Researcher: What catches the eye in this site is a tryptophan on a strand, a broad aromatic surface that a binder can cover. It belongs to a DUF4440 domain-containing protein from Cyclobacteriaceae, and the binder is a nanobody. Numbering runs sequentially along each chain, not by an antibody scheme.

Target: MDDVLITTGAGTLISGKKALQDYIKRASGPKMYWIRTPEEIKVNPESKLAWETGTWKGYFEDSDKPVVGGNYSAQWTKKSGIWLIQSQLFVTLTLE

Starting nanobody, the first parent sequence: QVQLVESGGGLVQAGGSLRLSCAASGRISSTDLMGWFRQAPGKERDIVAAISVLSGVTYYADSVKGRFTISRDNAKNTVYLQMNSLKPEDTAVYYCNAITVNPGSGRGYNSWGQGTQVTVSS

Predicted complex (target, then binder):
């Protein structure tokens, strides 16, 4: 999405596709992978919007032990004809 | 945003110990992980250890498991790397690192310290 809005788990705001691309380009940290577990998805077909909530966990590439995680929410849109994330909010929380 | 100052490096004989410190200042509240990386001459920076700020969960590279311990003093915003049973192959510049994760991307956003030299002689 050109107008995508993301907040990172520590509260950094990333507004727009160009800002997201620049953020990814400057990333120099360790390779990580992410697993999201959806817990609730609700769709409004008239507005072509969906709301998703769930949990997320982050892993270093060579490990199956999570080191960070928390909750997320996402707003999806189908206004372009396919479901795309329009906004996504993360918060880092204590791992269980 | 986050300023990181490493200390505690030096020259040590094989089998010896060192304790590295990393004092953090600035916008620390945006940091998800803190860690140590090292870079030997002619090589890329490799992760050594990391600790999650909120949960205290630790990660160690296989090459240092059982010898190095990462810890954090929340009151001082300081991360430590206790390095025991040092080997010549541990010789490197050690960098403190503060990471803000972005779930869904392949890498986090980083702040780096200036580095501290650790040299382990035979």
């Amino acid at each position: 999405m050109d107008d995508v809005l993301i907040t990172t788990g520590a509260g950094t705001l990333i507004s727009g596709k160009k800002a997201l691309q620049d953020y990814i380009k400057r990333a120099s940290g360790p390779k990580m992978y992410w697993i999201r577990t959806p817990e609730e998805i609700k769709v409004n077909p008239e507005s072509k919007l969906a709301w998703e909530t769930g949990t997320w966990k982050g892993y270093f590439e060579d490990s199956d032990k999570p080191v960070v995680g928390g909750n997320y929410s996402a707003q999806w849109t189908k206004k372009s004809g396919i479901w795309l994330i329009q906004s996504q909010l993360f918060v880092t929380l204590t791992l269980e | 945003q986050v300023q990181l100052v490493e200390s505690g490096g030096g020259l040590v004989q094989a089998g010896g110990s060192l304790r590295l410190s990393c004092a953090a200042s600035g916008r620390i509240s945006s940091t998800d992980l803190m860690g140590w990386f090292r870079q030997a001459p002619g090589k890329e920076r490799d992760i050594v250890a990391a600790i999650s700020v909120l949960s205290g969960v630790t990660y160690y590279a296989d090459s240092v498991k059982g010898r190095f311990t990462i810890s954090r003093d929340n009151a001082k915003n300081t991360v430590y790397l206790q390095m025991n049973s040092l080997k010549p192959e541990d010789t490197a510049v050690y960098y403190c690192n503060a990471i803000t994760v972005n779930p869904g991307s392949g890498r986090g956003y980083n702040s780096w310290g200036q580095g501290t030299q650790v040299t382990v002689s035979s």

Researcher: What covers that tryptophan, W34?

Modeller: CDR3 of the binder. Its V101 and P103 pack on target W34 and W56, while CDR1 and CDR2 reach target residues such as V67, F60 and L95. Both the structures and the binding effects discussed here are computed estimates; no experiment has tested them.

Researcher: The first candidate is T100H, in CDR3. T100 only grazes target T8, A10 and Y23. How does histidine compare?

Modeller: Likely comparable to the parent sequence, which stays as it is. H100 is modelled with hydrogen bonds to T8 and T12 and packing on T8 and A10, but V101 loses its packing on M32. That loss may offset the gain.

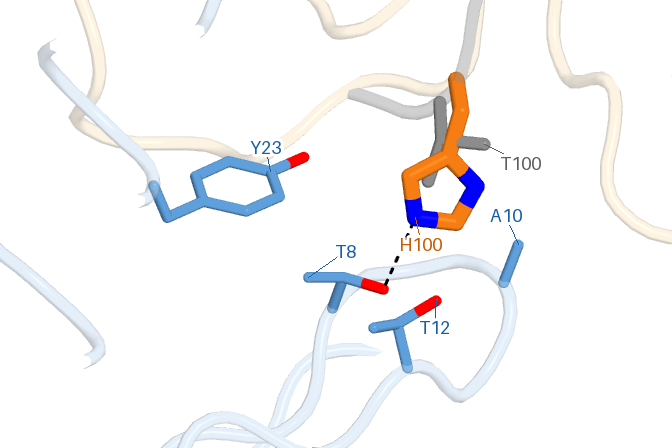
T100H in close-up, with the old side chain gray, the new one orange and target residues T8, A10, T12 and Y23 blue. Only one of the repeated predictions is pictured each time, with dashes for its possible hydrogen bonds; the text follows the consensus of the predictions, so the two can differ.

Researcher: Next is T31I in CDR1, exchanging a polar side chain for a greasy one. Does the target notice?

Modeller: Neutral, most likely, so the parent sequence is kept. Neither T31 nor I31 has a lasting contact with the target in the models, which probably explains why the change matters so little.

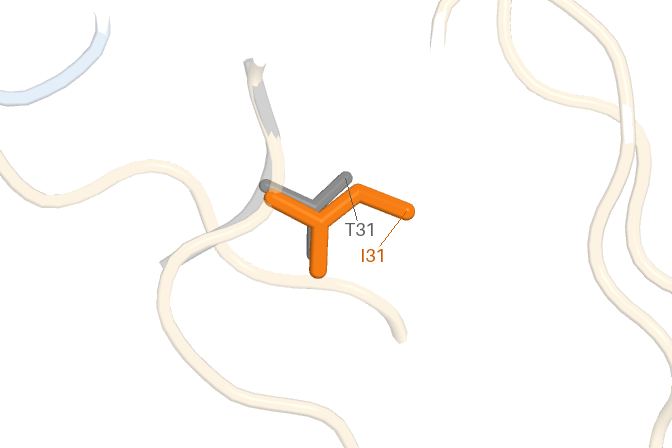
T31I in close-up, where no target residue is close enough to be drawn.

Researcher: Also in CDR1, L33 packs on target M32 and V67. What does the candidate L33W do?

Modeller: Negative, most likely, and the parent sequence stands. The model can't place W33 reliably, so its contacts are unknown. Tryptophan is much larger than leucine, and it may simply be too big for the space beside M32 and V67.

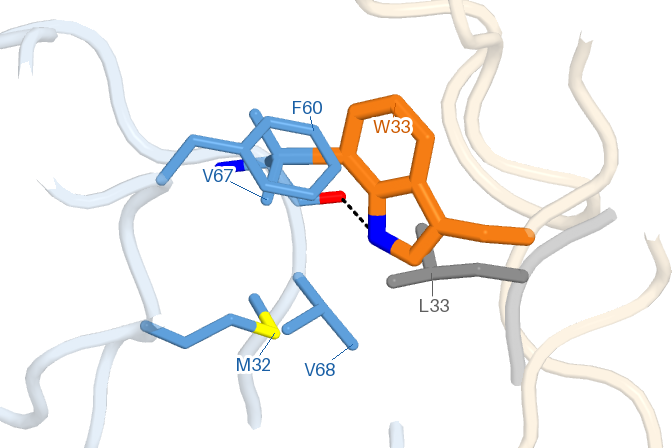
L33W in close-up, with target residues M32, F60, V67 and V68.

Researcher: The next candidate pairs two CDR3 replacements, R107Y+Y109T. R107 packs on target A27 and K31 and its side chain hydrogen-bonds to the backbone of G29; Y109 packs on Y23 and R26. What is the estimate?

Modeller: Likely comparable to the parent sequence, which is not replaced. Y107 packs along A27 to P30 and on M32, and its side chain bonds to the backbone of P30 and M32. T109 merely brushes Y23. The whole pose also shifts, costing D32 its hydrogen bond to T92. Gains and losses may roughly cancel, but the two replacements can't be separated.

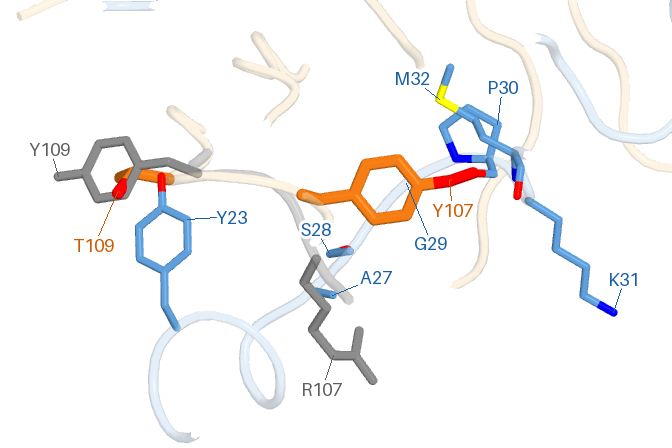
R107Y+Y109T in close-up, with the old binder laid onto the new pose and target residues Y23, A27, S28, G29, P30, K31 and M32.

Researcher: In CDR2, the side chain of S55 hydrogen-bonds to the backbone of target L95. How does S55N rate?

Modeller: Harmful, most likely; the parent sequence is retained. Asparagine is also polar, yet the model finds no dependable position for it. Its greater size may disturb the small serine's bond to L95.

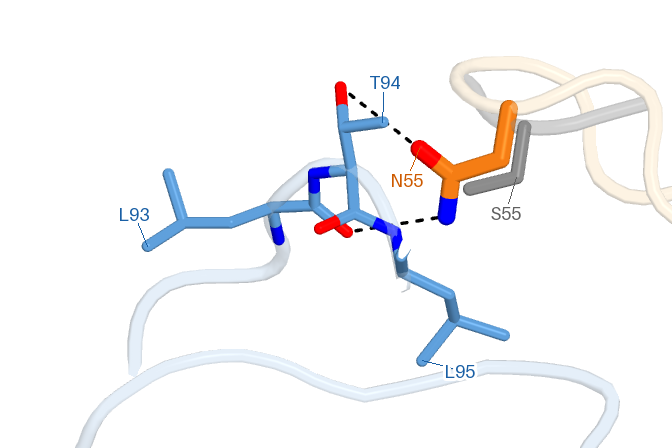
S55N in close-up, with target residues L93, T94 and L95.

Researcher: Then S29F+P103I. S29, in CDR1, lightly touches target A10, while P103, in CDR3, packs on W34, W56 and F90. Positive or negative?

Modeller: Negative, most likely, with no change of parent sequence. Neither new side chain is placed with confidence. One possibility is that I103 covers the aromatic trio less well than proline, but F29 came along too, so the blame can't be assigned.

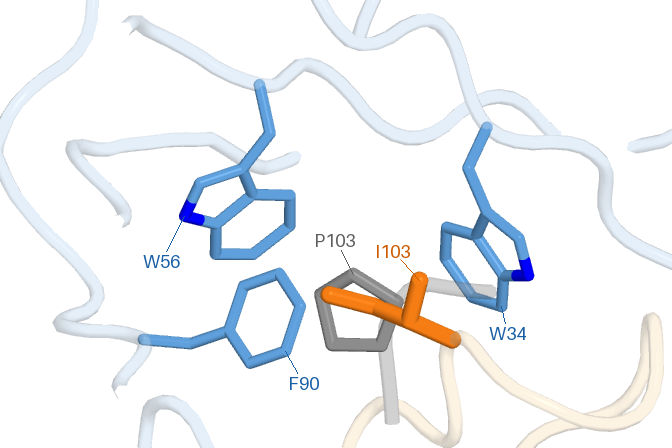
P103I in close-up, with target residues W34, W56 and F90.

Researcher: The next candidate is Y59D+G106Y. Y59, in CDR2, packs on target F60 and S63 and hydrogen-bonds to D62. G106, in CDR3, pairs backbone to backbone with M32. What follows?

Modeller: Likely impaired relative to the parent sequence, which remains. Neither replacement has a trustworthy placement. D59 would bring a negative charge towards the target's own acidic D62 and give up the aromatic ring, a plausible cost. The share due to Y106 is unknown.

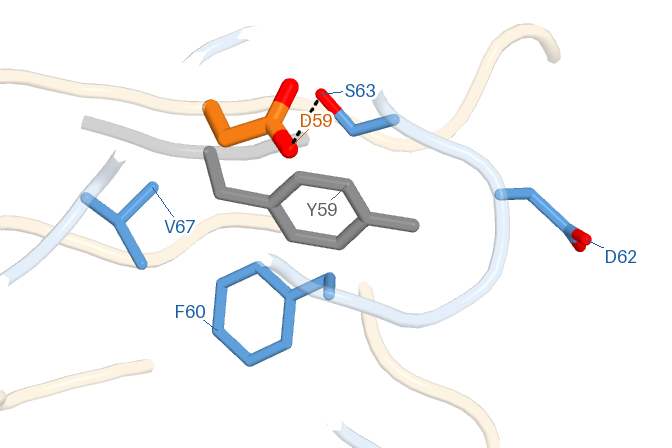
Y59D in close-up, with target residues F60, D62, S63 and V67.

Researcher: Two CDR2 replacements come together in A50F+S55I. A50 packs on target F60, and S55 makes the bond to the L95 backbone. How do the larger, greasier side chains rate?

Modeller: Harmful, most likely, so the parent sequence holds. Both positions are modelled without confidence. Isoleucine has no polar group to replace serine's hydrogen bond, which may contribute, though F50 could be equally responsible.

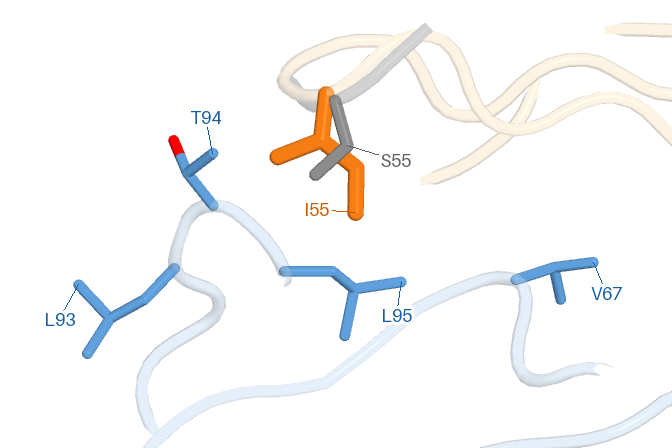
S55I in close-up, with the variant laid onto the earlier design's pose and target residues V67, L93, T94 and L95.

Researcher: Back to CDR3 and position 100, now with a negative charge: T100E. What changes?

Modeller: Positive, most likely, and T100E becomes the parent sequence. E100 is modelled with hydrogen bonds to T8, T12 and Y23, plus packing on T8 and A10. Some neighbouring contacts disappear, including the G106 backbone pairing with M32. Histidine also bonded to T8 and T12 without a predicted gain, so the acid's charge may be what helps.

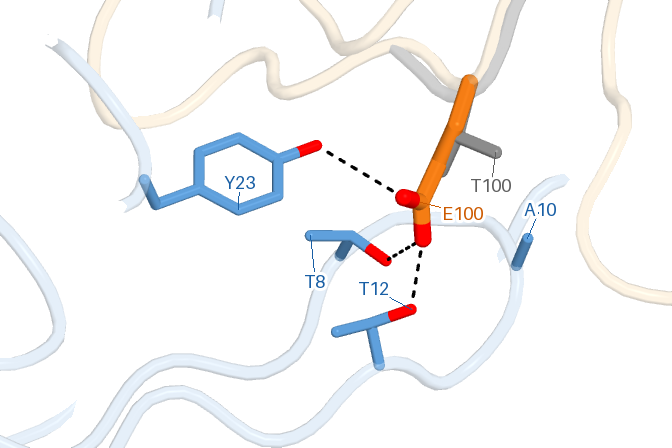
T100E in close-up, with target residues T8, A10, T12 and Y23.

Researcher: On that new parent, the candidate is G108T+Y109L. G108 sits lightly against target Y23 and A27 to G29, and Y109 packs on Y23 and R26. What is the expected outcome?

Modeller: Likely improved relative to the parent sequence, and both replacements are carried forward. The T108 side chain hydrogen-bonds to the backbone of S28, something glycine, with no side chain, can't do. L109 keeps the packing on Y23 and R26. The new bond may drive the gain, but the pair was only judged together.

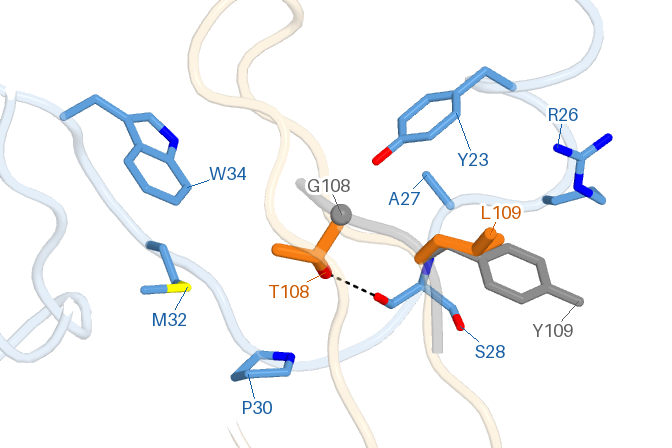
G108T+Y109L in close-up, with target residues Y23, R26, A27, S28, P30, M32 and W34.

Researcher: Next door, the side chain of N110 hydrogen-bonds to the backbone of target S28 and packs on it. How does N110S rate?

Modeller: Beneficial, most likely; N110S joins the parent sequence. S110 contacts S28 through its own backbone instead. Meanwhile T108 gains a backbone pairing with G29, packing on G29 and a side-chain bond to the backbone of P30. The smaller serine may let T108 settle closer.

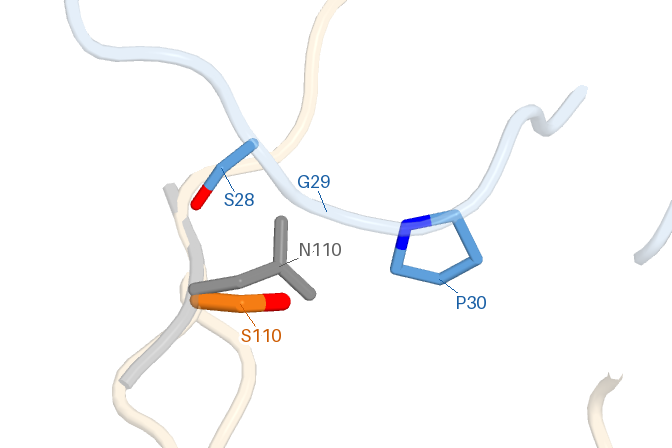
N110S in close-up, with target residues S28, G29 and P30.

Researcher: L33 comes up again, this time as L33T, smaller and more polar. Does it hold on to M32 and V67?

Modeller: Negative, most likely, and leucine stays in the parent sequence. T33 loses M32 and has only a faint touch on V67. New contacts appear elsewhere, such as I99 on F60, but they apparently don't compensate for the lost greasy packing.

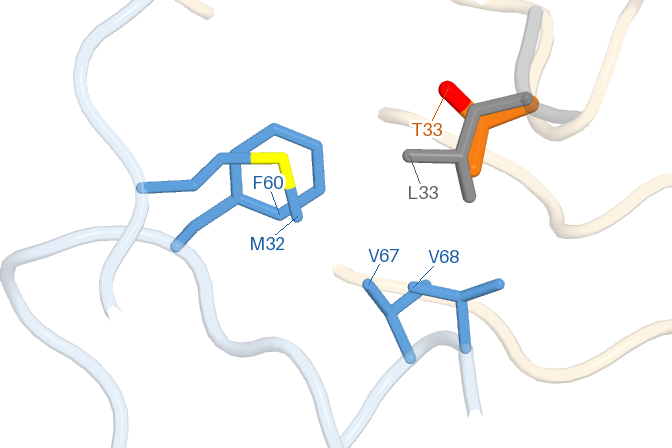
L33T in close-up, with target residues M32, F60, V67 and V68.

Researcher: The next candidate is V57I+S105A. V57, in CDR2, packs on target V67 and L95; S105, in CDR3, packs on I24. What do the predictions say?

Modeller: Likely improved relative to the parent sequence, which now takes in both replacements. I57 keeps the same two partners, and A105 loses I24, leaving a slight touch on L20. The contacts don't really explain the gain. Isoleucine's extra bulk might fill the greasy patch better, but neither replacement was isolated.

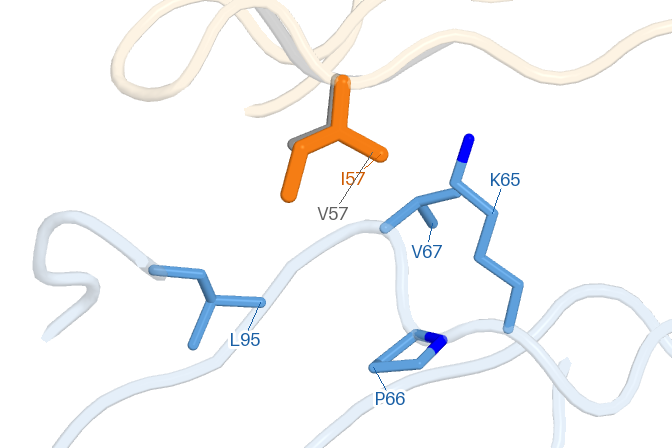
V57I in close-up, with target residues K65, P66, V67 and L95.

Researcher: Now the charge at position 100 is reversed with E100R. E100 currently hydrogen-bonds to target T8 and T12. What happens?

Modeller: Harmful, most likely, so E100 stays. R100 is left with a passing contact to Y23 and neither threonine bond. A105 gains packing on Y23, seemingly too little to make up for it. A long, positive side chain appears poorly suited here.

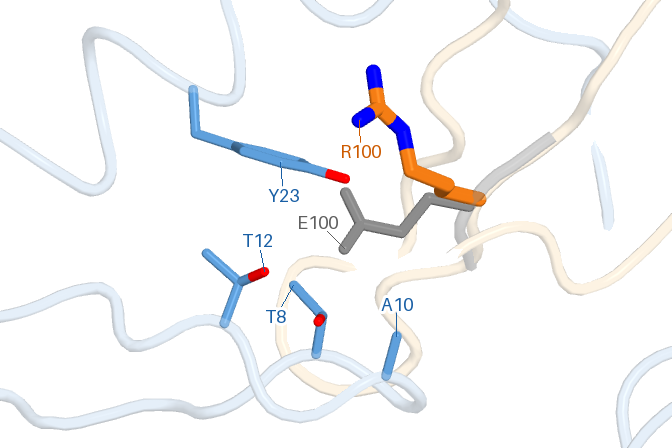
E100R in close-up, with target residues T8, A10, T12 and Y23.

Researcher: And E100K, also positive but without arginine's broad head group?

Modeller: Negative, most likely; the parent sequence is unchanged. K100 likewise loses T8 and T12 and only skims Y23. The backbone bond from G104 to Q88 goes as well, despite new packing by A105 and L109. With both basic residues faring worse, positive charge itself looks unfavourable.

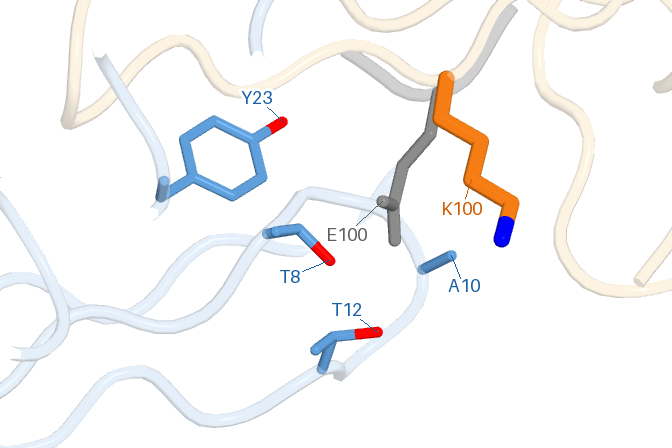
E100K in close-up, with target residues T8, A10, T12 and Y23.

Researcher: What about R107H+S110R? R107 packs on target I24 and A27, and S110 lies lightly against S28 to P30.

Modeller: Likely impaired relative to the parent sequence, and by a wide margin, so neither is adopted. H107 pairs with the S28 backbone and packs on M32, but R110 finds no stable partner. T108 loses its bonds to G29, and G104 its bond to Q88. Bulky R110 may be crowding T108, though H107 could share the fault.

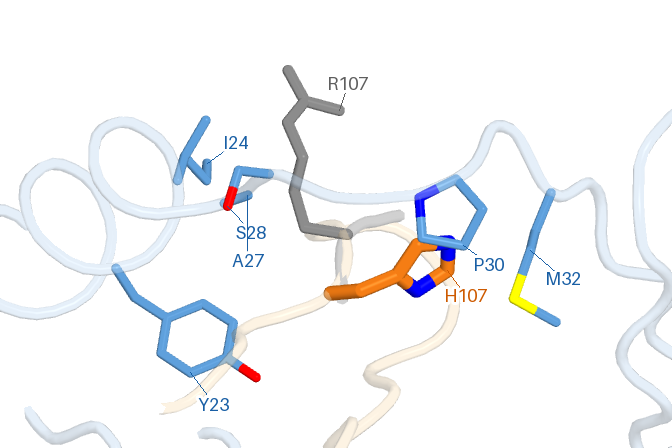
R107H in close-up, with target residues Y23, I24, A27, S28, P30 and M32.

Researcher: Then G104A+T108L. The G104 backbone bonds to target Q88, and T108 bonds to G29 and P30 while packing on G29, M32 and W34. Does more greasy surface help?

Modeller: Harmful, most likely, and the parent sequence stays put. A104 packs on I6, Q88 and F90 but loses the backbone bond. L108 keeps much of the packing, yet has no polar group for the side-chain bonds to the G29 and P30 backbone. That loss may outweigh the added packing, with the two effects unseparated.

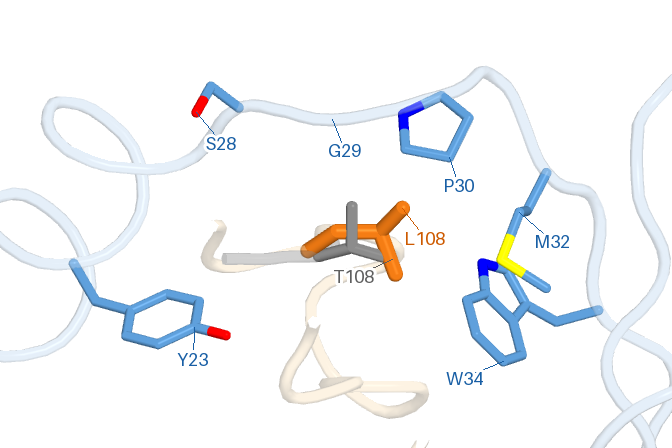
T108L in close-up, with target residues Y23, S28, G29, P30, M32 and W34.

Researcher: So which sequence is best overall?

Modeller: The parent sequence as it now stands, combining V57I+T100E+S105A+G108T+Y109L+N110S. It is predicted to be far better than the starting nanobody.

Best design: QVQLVESGGGLVQAGGSLRLSCAASGRISSTDLMGWFRQAPGKERDIVAAISVLSGITYYADSVKGRFTISRDNAKNTVYLQMNSLKPEDTAVYYCNAIEVNPGAGRTLSSWGQGTQVTVSS

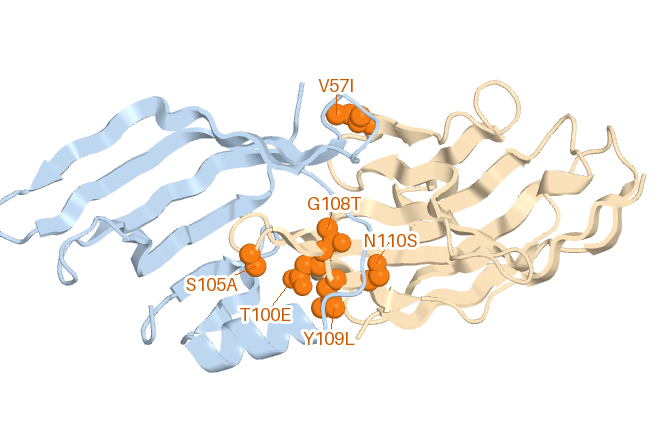
The whole final complex, with the target pale blue, the binder pale orange and the side chains that differ from the start shown as orange spheres.

Researcher: What does this target want from a binder?

Modeller: The predictions favor an acid at binder position 100, facing T8 and T12; threonine and histidine rank lower, and arginine and lysine are best avoided. Position 33 favors leucine against M32 and V67, since tryptophan and threonine both look worse. At 55, keep the small, polar serine near the L95 backbone: asparagine alone is unfavourable, and isoleucine fared badly alongside A50F.

Along the target's S28 to P30 loop, threonine at 108 is favored for combining packing with hydrogen bonds, though its replacements were always tested in pairs. Serine at 110 beats asparagine outright, and arginine there is risky, having been tried only with R107H. Isoleucine at 57 and alanine at 105 are supported only as a pair. P103 over the aromatics and Y59 beside D62 are worth keeping, with the same caution about paired changes. Position 31 touches nothing and offers little to gain.